# A nanobody against the helices and tail of PDCD5

A tyrosine on one helix, with leucines and isoleucines nearby, is the landmark of this site on DNA-binding TFAR19-related protein (PDCD5), from the TACK group. The binder is a nanobody. All structures and binding effects described here are computed, not measured.

Target sequence: MSYPNSDDENNISQEKNSELKAQKEQMLKQLLSPDARSRLNNIRMVKPDLANLVETYLVNLAAQGKMSGQISDEQLKQILLSIQQPKRDFKINRV

Starting nanobody: EVQLVESGGGLVQAGGSLRLSCAASGRGFSPLAMGWFRQAPGKERTFVARIFWIAGRTYYADSVKGRFTISRDNAKNTVYLQMNSLKPEDTAIYYCAAKGLESSTELYDYWGQGTQVTVSS

Modelled complex:
Amino acid sequence: MSYPNSDDENNISQEKNSELKAQKEQMLKQLLSPDARSRLNNIRMVKPDLANLVETYLVNLAAQGKMSGQISDEQLKQILLSIQQPKRDFKINRV
Amino acid sequence: EVQLVESGGGLVQAGGSLRLSCAASGRGFSPLAMGWFRQAPGKERTFVARIFWIAGRTYYADSVKGRFTISRDNAKNTVYLQMNSLKPEDTAIYYCAAKGLESSTELYDYWGQGTQVTVSS
């Protein structure tokens, strides 16, 4: 019926949370080129909500098998533009 | 290969409503934006509405503001266009379009085949 919560489970959860954070950081290192990772780290220091949106998008793409390689700095800039400049749009072939 | 498939077009009387759907399928699709364009006979394709995928912000052509609503379902990789208070001037082929991350250009990368909307007076 109910699941017990204990101090031992909290300690195990803290150790697993620390390992999951390290695994996430390692995954992001694999997903981003060095220049892109440096840019995202700078963004995280100033605008953590923006960085979280980008990281969630990338992790979801990787989990779905939709990434063919590391995200370049230019691709990261396109992701950021799609979030921060909503009036700028992508063009069609005729204008 | 990524494909966009529109549905929901048809014939409707002026003042009526239709809901268009555009489902995205295939490998390698990494959406940044999706939207709707329309093309009346003999005219150029024009913007109707768009939604930015990550932040969810929406934009509309002036001619449809207040009447049309774009929305998305992330779980189904689908965008919708709810069209209310339809006018004969809304008669066109409606195209779904998407910009993915795979292209470095600022062009929409993917287009559907279109669905006909006809509004009779």

Numbering is sequential along each chain, rather than by an antibody scheme. The tyrosine is target Y57, and the target's tail runs from Q84 onward. Every change is made in the nanobody and compared with the running best, initially the starting design.

## CDR1 and CDR2 at the helices and tail

The first step, L32S in CDR1, underperforms badly in silico. The leucine packs against target Y57, Q78, I79, S82 and F90, whereas the serine variant has no reliable pose. A small polar group probably cannot fill this largely hydrophobic space.

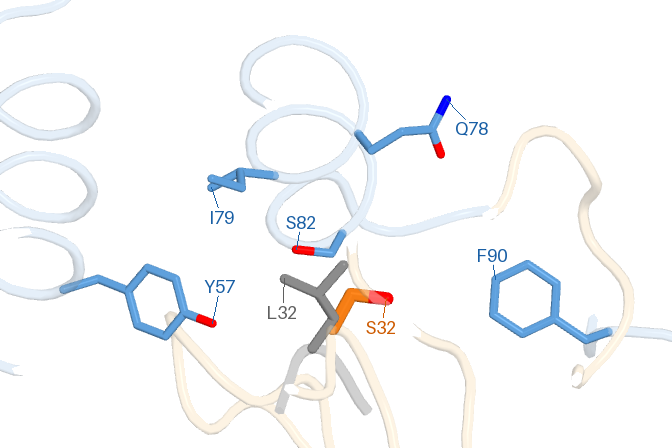
L32S beside target Y57, Q78, I79, S82 and F90, with the old side chain gray, the new one orange and target residues blue. The close-ups each come from a single predicted structure, whose polar contacts are dashed; some don't hold up in repeat predictions, and the text doesn't count them.

R57Y in CDR2 performs about the same in silico and is not kept. The arginine rests on target P86, the tyrosine on Q84 and Q85. Binder S30 and P31 lose their hydrogen bonds to target Y57, so gains and losses may cancel.

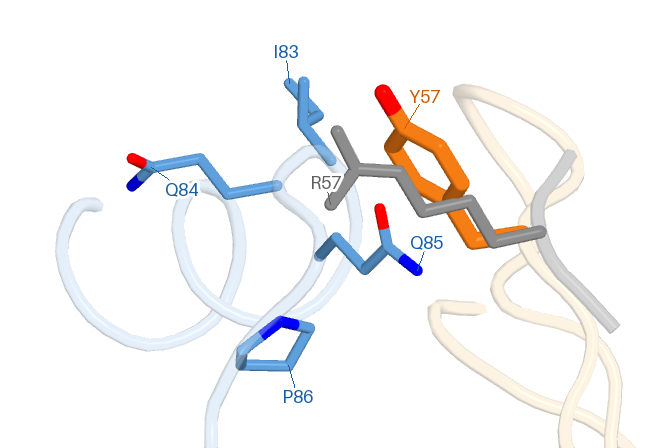
R57Y with target I83, Q84, Q85 and P86.

Together, S30D, K99N, L101A and Y108F give a far poorer predicted binder, with no dependable pose. Beforehand, S30 in CDR1 touches target Y57 and L61. In CDR3, K99 lies on target F90, L101 on Q75 and I79, and Y108 along D89 to I92. Lost packing may contribute, but no single change can be blamed.

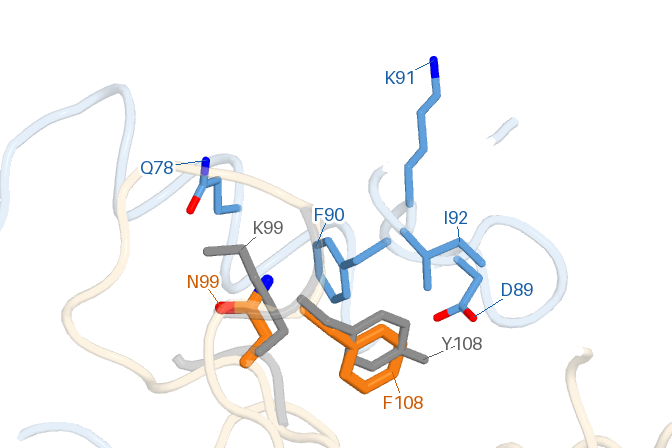
Y108F and K99N laid onto the earlier pose, near target D89, F90, K91 and I92.

## CDR3 and CDR2 on the helical face

S104W in CDR3 underperforms in silico. The serine's backbone hydrogen-bonds to target Q78, and the tryptophan variant cannot be placed confidently. Its bulky ring may crowd this polar edge.

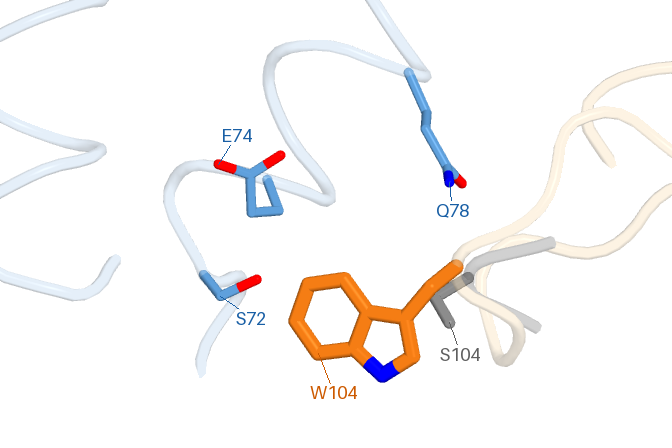
S104W near target S72, E74 and Q78.

Combining S30L, I54Y, K99V and Y108H produces a much poorer predicted binder with an uncertain pose. In the running best, CDR2's I54 nestles against target L53, Y57 and I83, a natural setting for an aliphatic group. Tyrosine may be too large there, though the other changes also disturb contacts with target L61 and the tail.

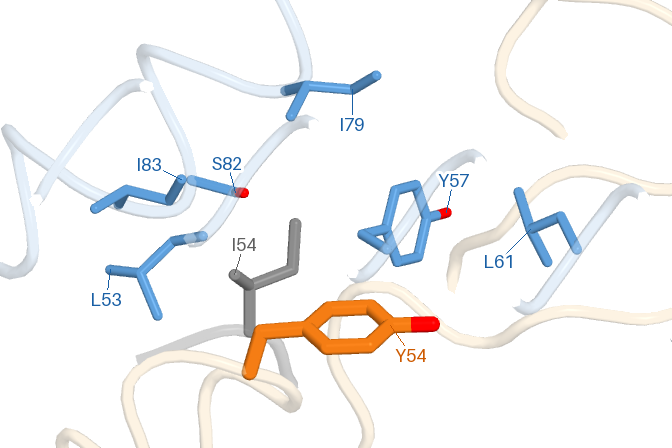
I54Y laid onto the earlier pose, near target L53, Y57 and I83.

I54L alone is a poorer predicted binder. The packing on target L53, Y57 and I83 gives way to an unresolved pose. Leucine is as large as isoleucine but branches differently, which suggests that shape matters here.

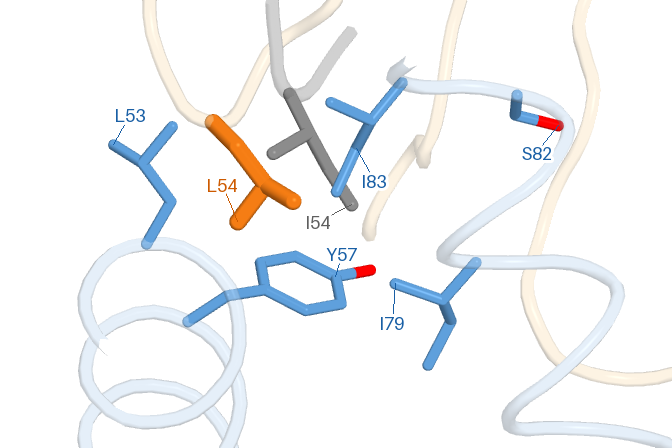
I54L among target L53, Y57, I79, S82 and I83.

L32A underperforms by a wide margin in silico, leaving no trustworthy pose. Alanine is nonpolar but probably too short to span target Y57, I79 and F90 as leucine does. Taken with L32S, this points to a need for hydrophobic bulk.

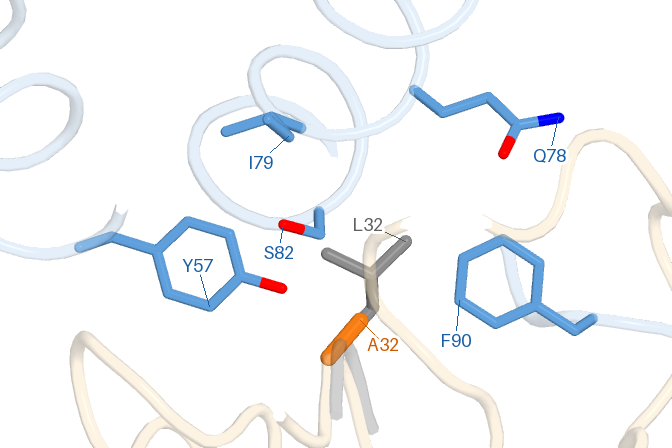
L32A laid onto the earlier pose, beside target Y57, Q78, I79, S82 and F90.

## Along the tail

L107Q in CDR3 leaves predicted binding essentially unchanged and is set aside. Both side chains lie against target K91, a contact that apparently does not require a hydrophobic partner.

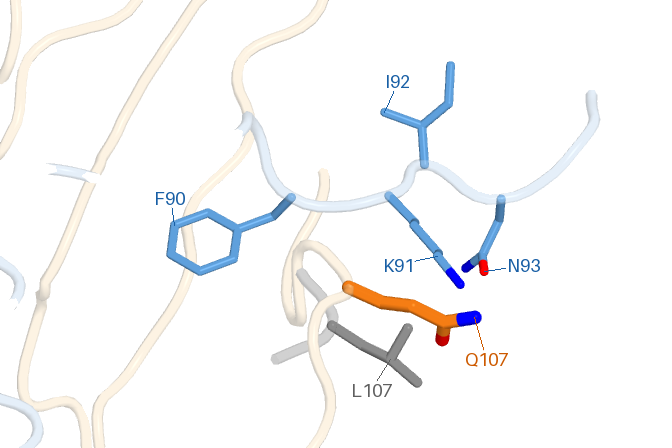
L107Q beside target F90, K91, I92 and N93.

F52Y in CDR2 outperforms the starting design in silico and becomes the running best. The ring keeps its packing on target S82 and P86, adds Q85 and F90, and gains a hydrogen bond to the P86 backbone. Binder A55 and G56 also reach target Q85. The added hydroxyl plausibly helps by pairing with exposed backbone.

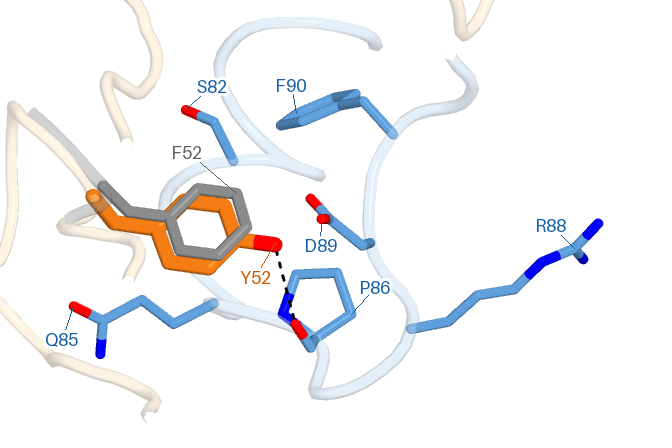
F52Y with target S82, Q85, P86 and F90.

G28P, P31G, Y52F and A55S together make a far poorer predicted binder, without a credible pose. The CDR1 residues G28 and P31 only graze target K66 and Y57, but exchanging glycine and proline can reshape a loop. The set also removes the Y52 hydroxyl and makes position 55 polar beside target Q85. These effects cannot be separated.

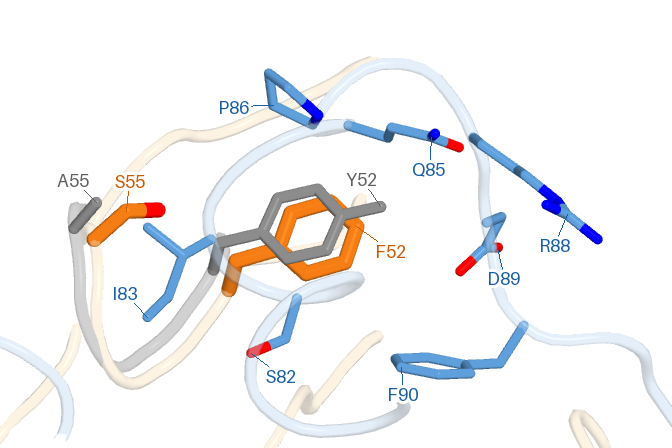
Y52F and A55S near target S82, I83, Q85 and P86.

Y108F on its own underperforms in silico, and its pose is uncertain. The tyrosine packs on target D89 and F90 and hydrogen-bonds to D89. Phenylalanine lacks the hydroxyl, so that bond probably matters in this pose.

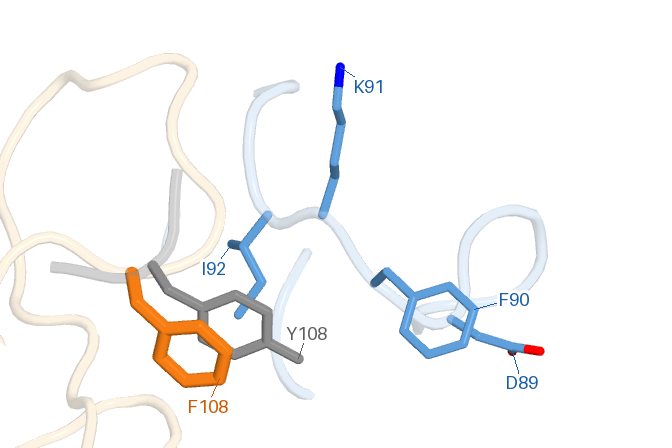
Y108F beside target D89, F90, K91 and I92.

## Across the three binding loops

S30A, A55V, Y59R and E102Q jointly yield a better predicted binder, and all are carried forward. The pose shifts. In CDR1, A30 keeps the packing on target L61 without the serine's backbone bond to Y57. In CDR2, V55 packs on target I83, where alanine touched Q85, and R59 trades the tyrosine's contacts with target Q85 to K87 for a salt bridge with D89.

In CDR3, E102 had no steady partner, while Q102 packs on target S68, I71 and Q75 and hydrogen-bonds to the S68 backbone. Unlike glutamate, its amide can donate to a backbone carbonyl. Each gain is plausible, but the credit belongs to the set.

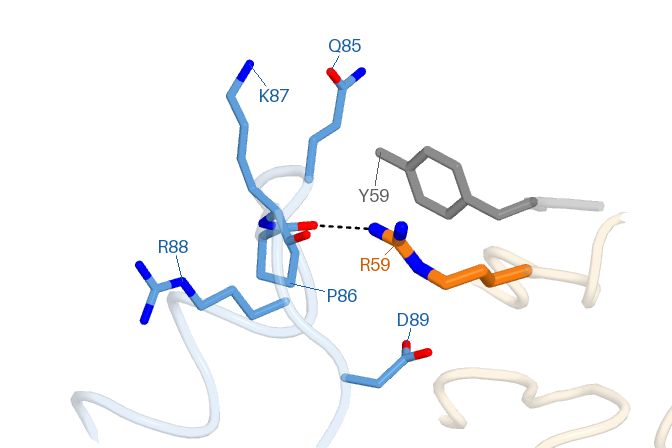
Y59R alongside target Q85, P86, K87, R88 and D89.

W53M in CDR2 outperforms the running best in silico and replaces it. Both side chains only brush target Y57, so local contacts do not explain the gain. Elsewhere, binder G28 forms a backbone hydrogen bond with target G65, and F29 and A30 do so with K66. Removing the large ring may let CDR1 settle.

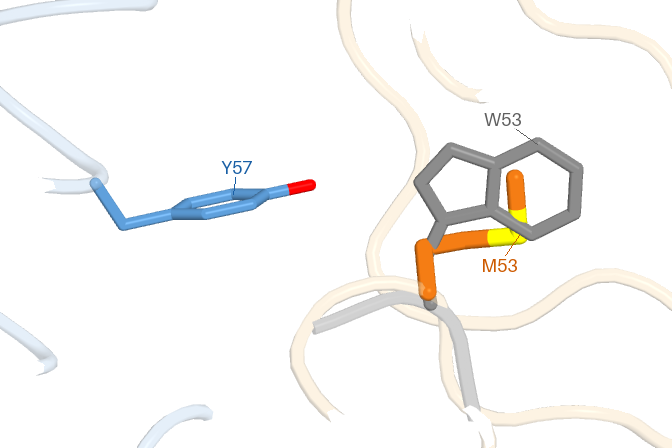
W53M near target Y57.

Y108F, tried on this running best, makes no appreciable difference in silico and is not adopted. The tyrosine now merely skims target K91, and the phenylalanine has no steady contact. The hydroxyl's value seems to depend on the pose, and here it no longer reaches target D89.

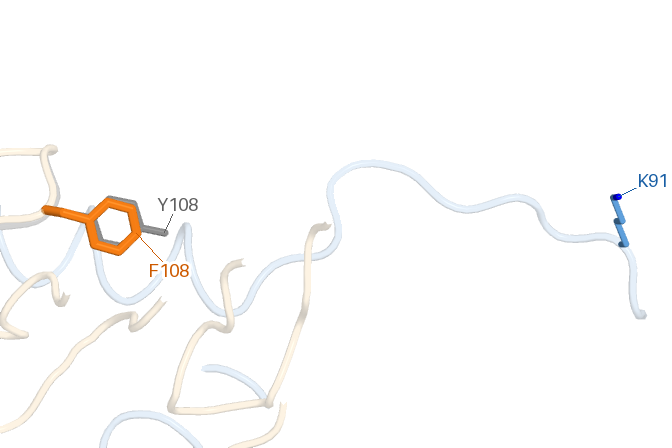
Y108F near target K91.

E106S in CDR3 is a much poorer predicted binder. The glutamate sits near the like charge of target E74, and the serine makes no lasting contact, so the local picture does not account for the result. CDR1's backbone bonds to target G65 and K66 disappear, hinting at an indirect effect on the pose.

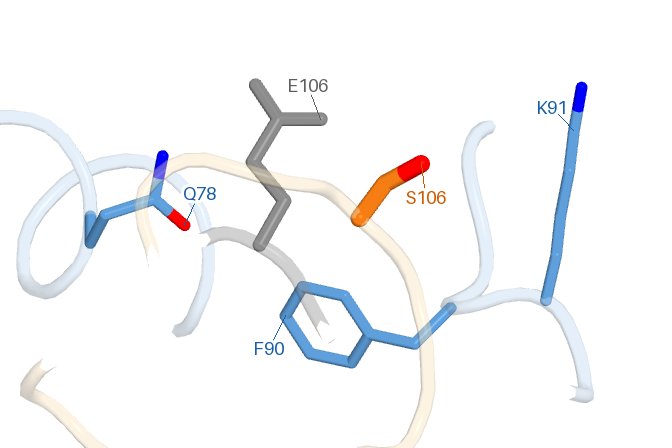
E106S with target Q78, F90 and K91.

With F29S, L101D, S103T and L107S, the nanobody underperforms severely in silico and has no convincing pose. Beforehand, F29's backbone pairs with target K66, L101 packs on Y57, L58 and I79, S103 is marginal at Q75, and L107 rests on R94. Placing aspartate in a hydrophobic patch is a likely cost, though it is not tested alone.

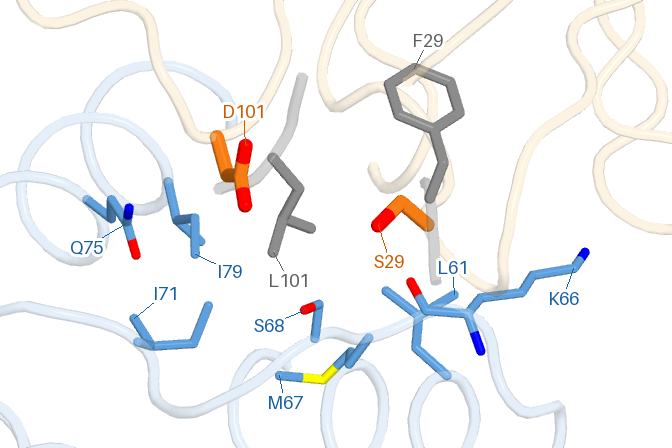
L101D and F29S laid onto the earlier pose, near target L61, K66, Q75 and I79.

V55A gives a far poorer predicted binder, whose placement is uncertain. Valine packs on target I83, which alanine may be too short to reach. Alanine served in the earlier pose, so the need for valine appears tied to the shifted one.

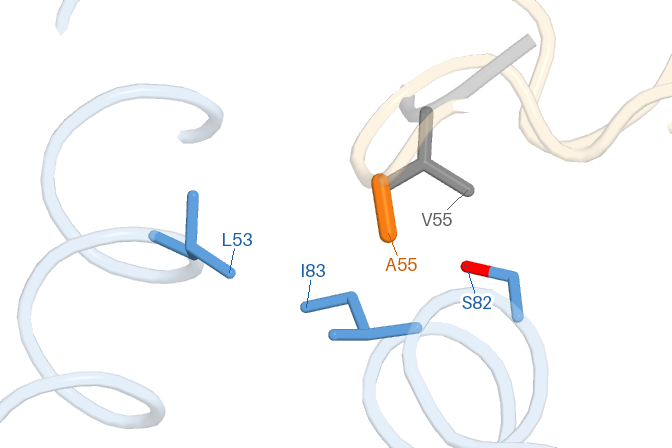
V55A near target L53, S82 and I83.

## The whole interface

The best design overall carries S30A, F52Y, W53M, A55V, Y59R and E102Q. It is a far better predicted binder than the start, with a confidently modelled interface.

Final nanobody: EVQLVESGGGLVQAGGSLRLSCAASGRGFAPLAMGWFRQAPGKERTFVARIYMIVGRTRYADSVKGRFTISRDNAKNTVYLQMNSLKPEDTAIYYCAAKGLQSSTELYDYWGQGTQVTVSS

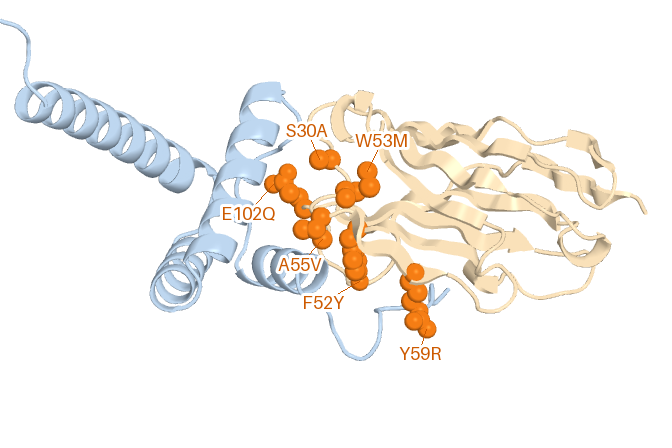
The final complex, with the target pale blue, the binder pale orange and side chains that differ from the start as orange spheres.

The predictions favor well-fitted aliphatic side chains on the helices: binder L32 against target Q78, I79 and S82, I54 against L53, Y57 and I83, and V55 against I83. Binder L101 covers target Y57, L58 and I79, although its role is never isolated.

Around this core, they favor tyrosine at binder position 52 and methionine over tryptophan at 53. The best model also has binder R50 and R59 paired with target D89, Q102 bonded to the backbone of target S68 and Q70, and CDR1's backbone against target G65 and K66.

The predictions argue against shrinking binder L32 or V55, altering the branching of I54, placing tryptophan at 104, or replacing E106 with serine, however awkward its charge looks.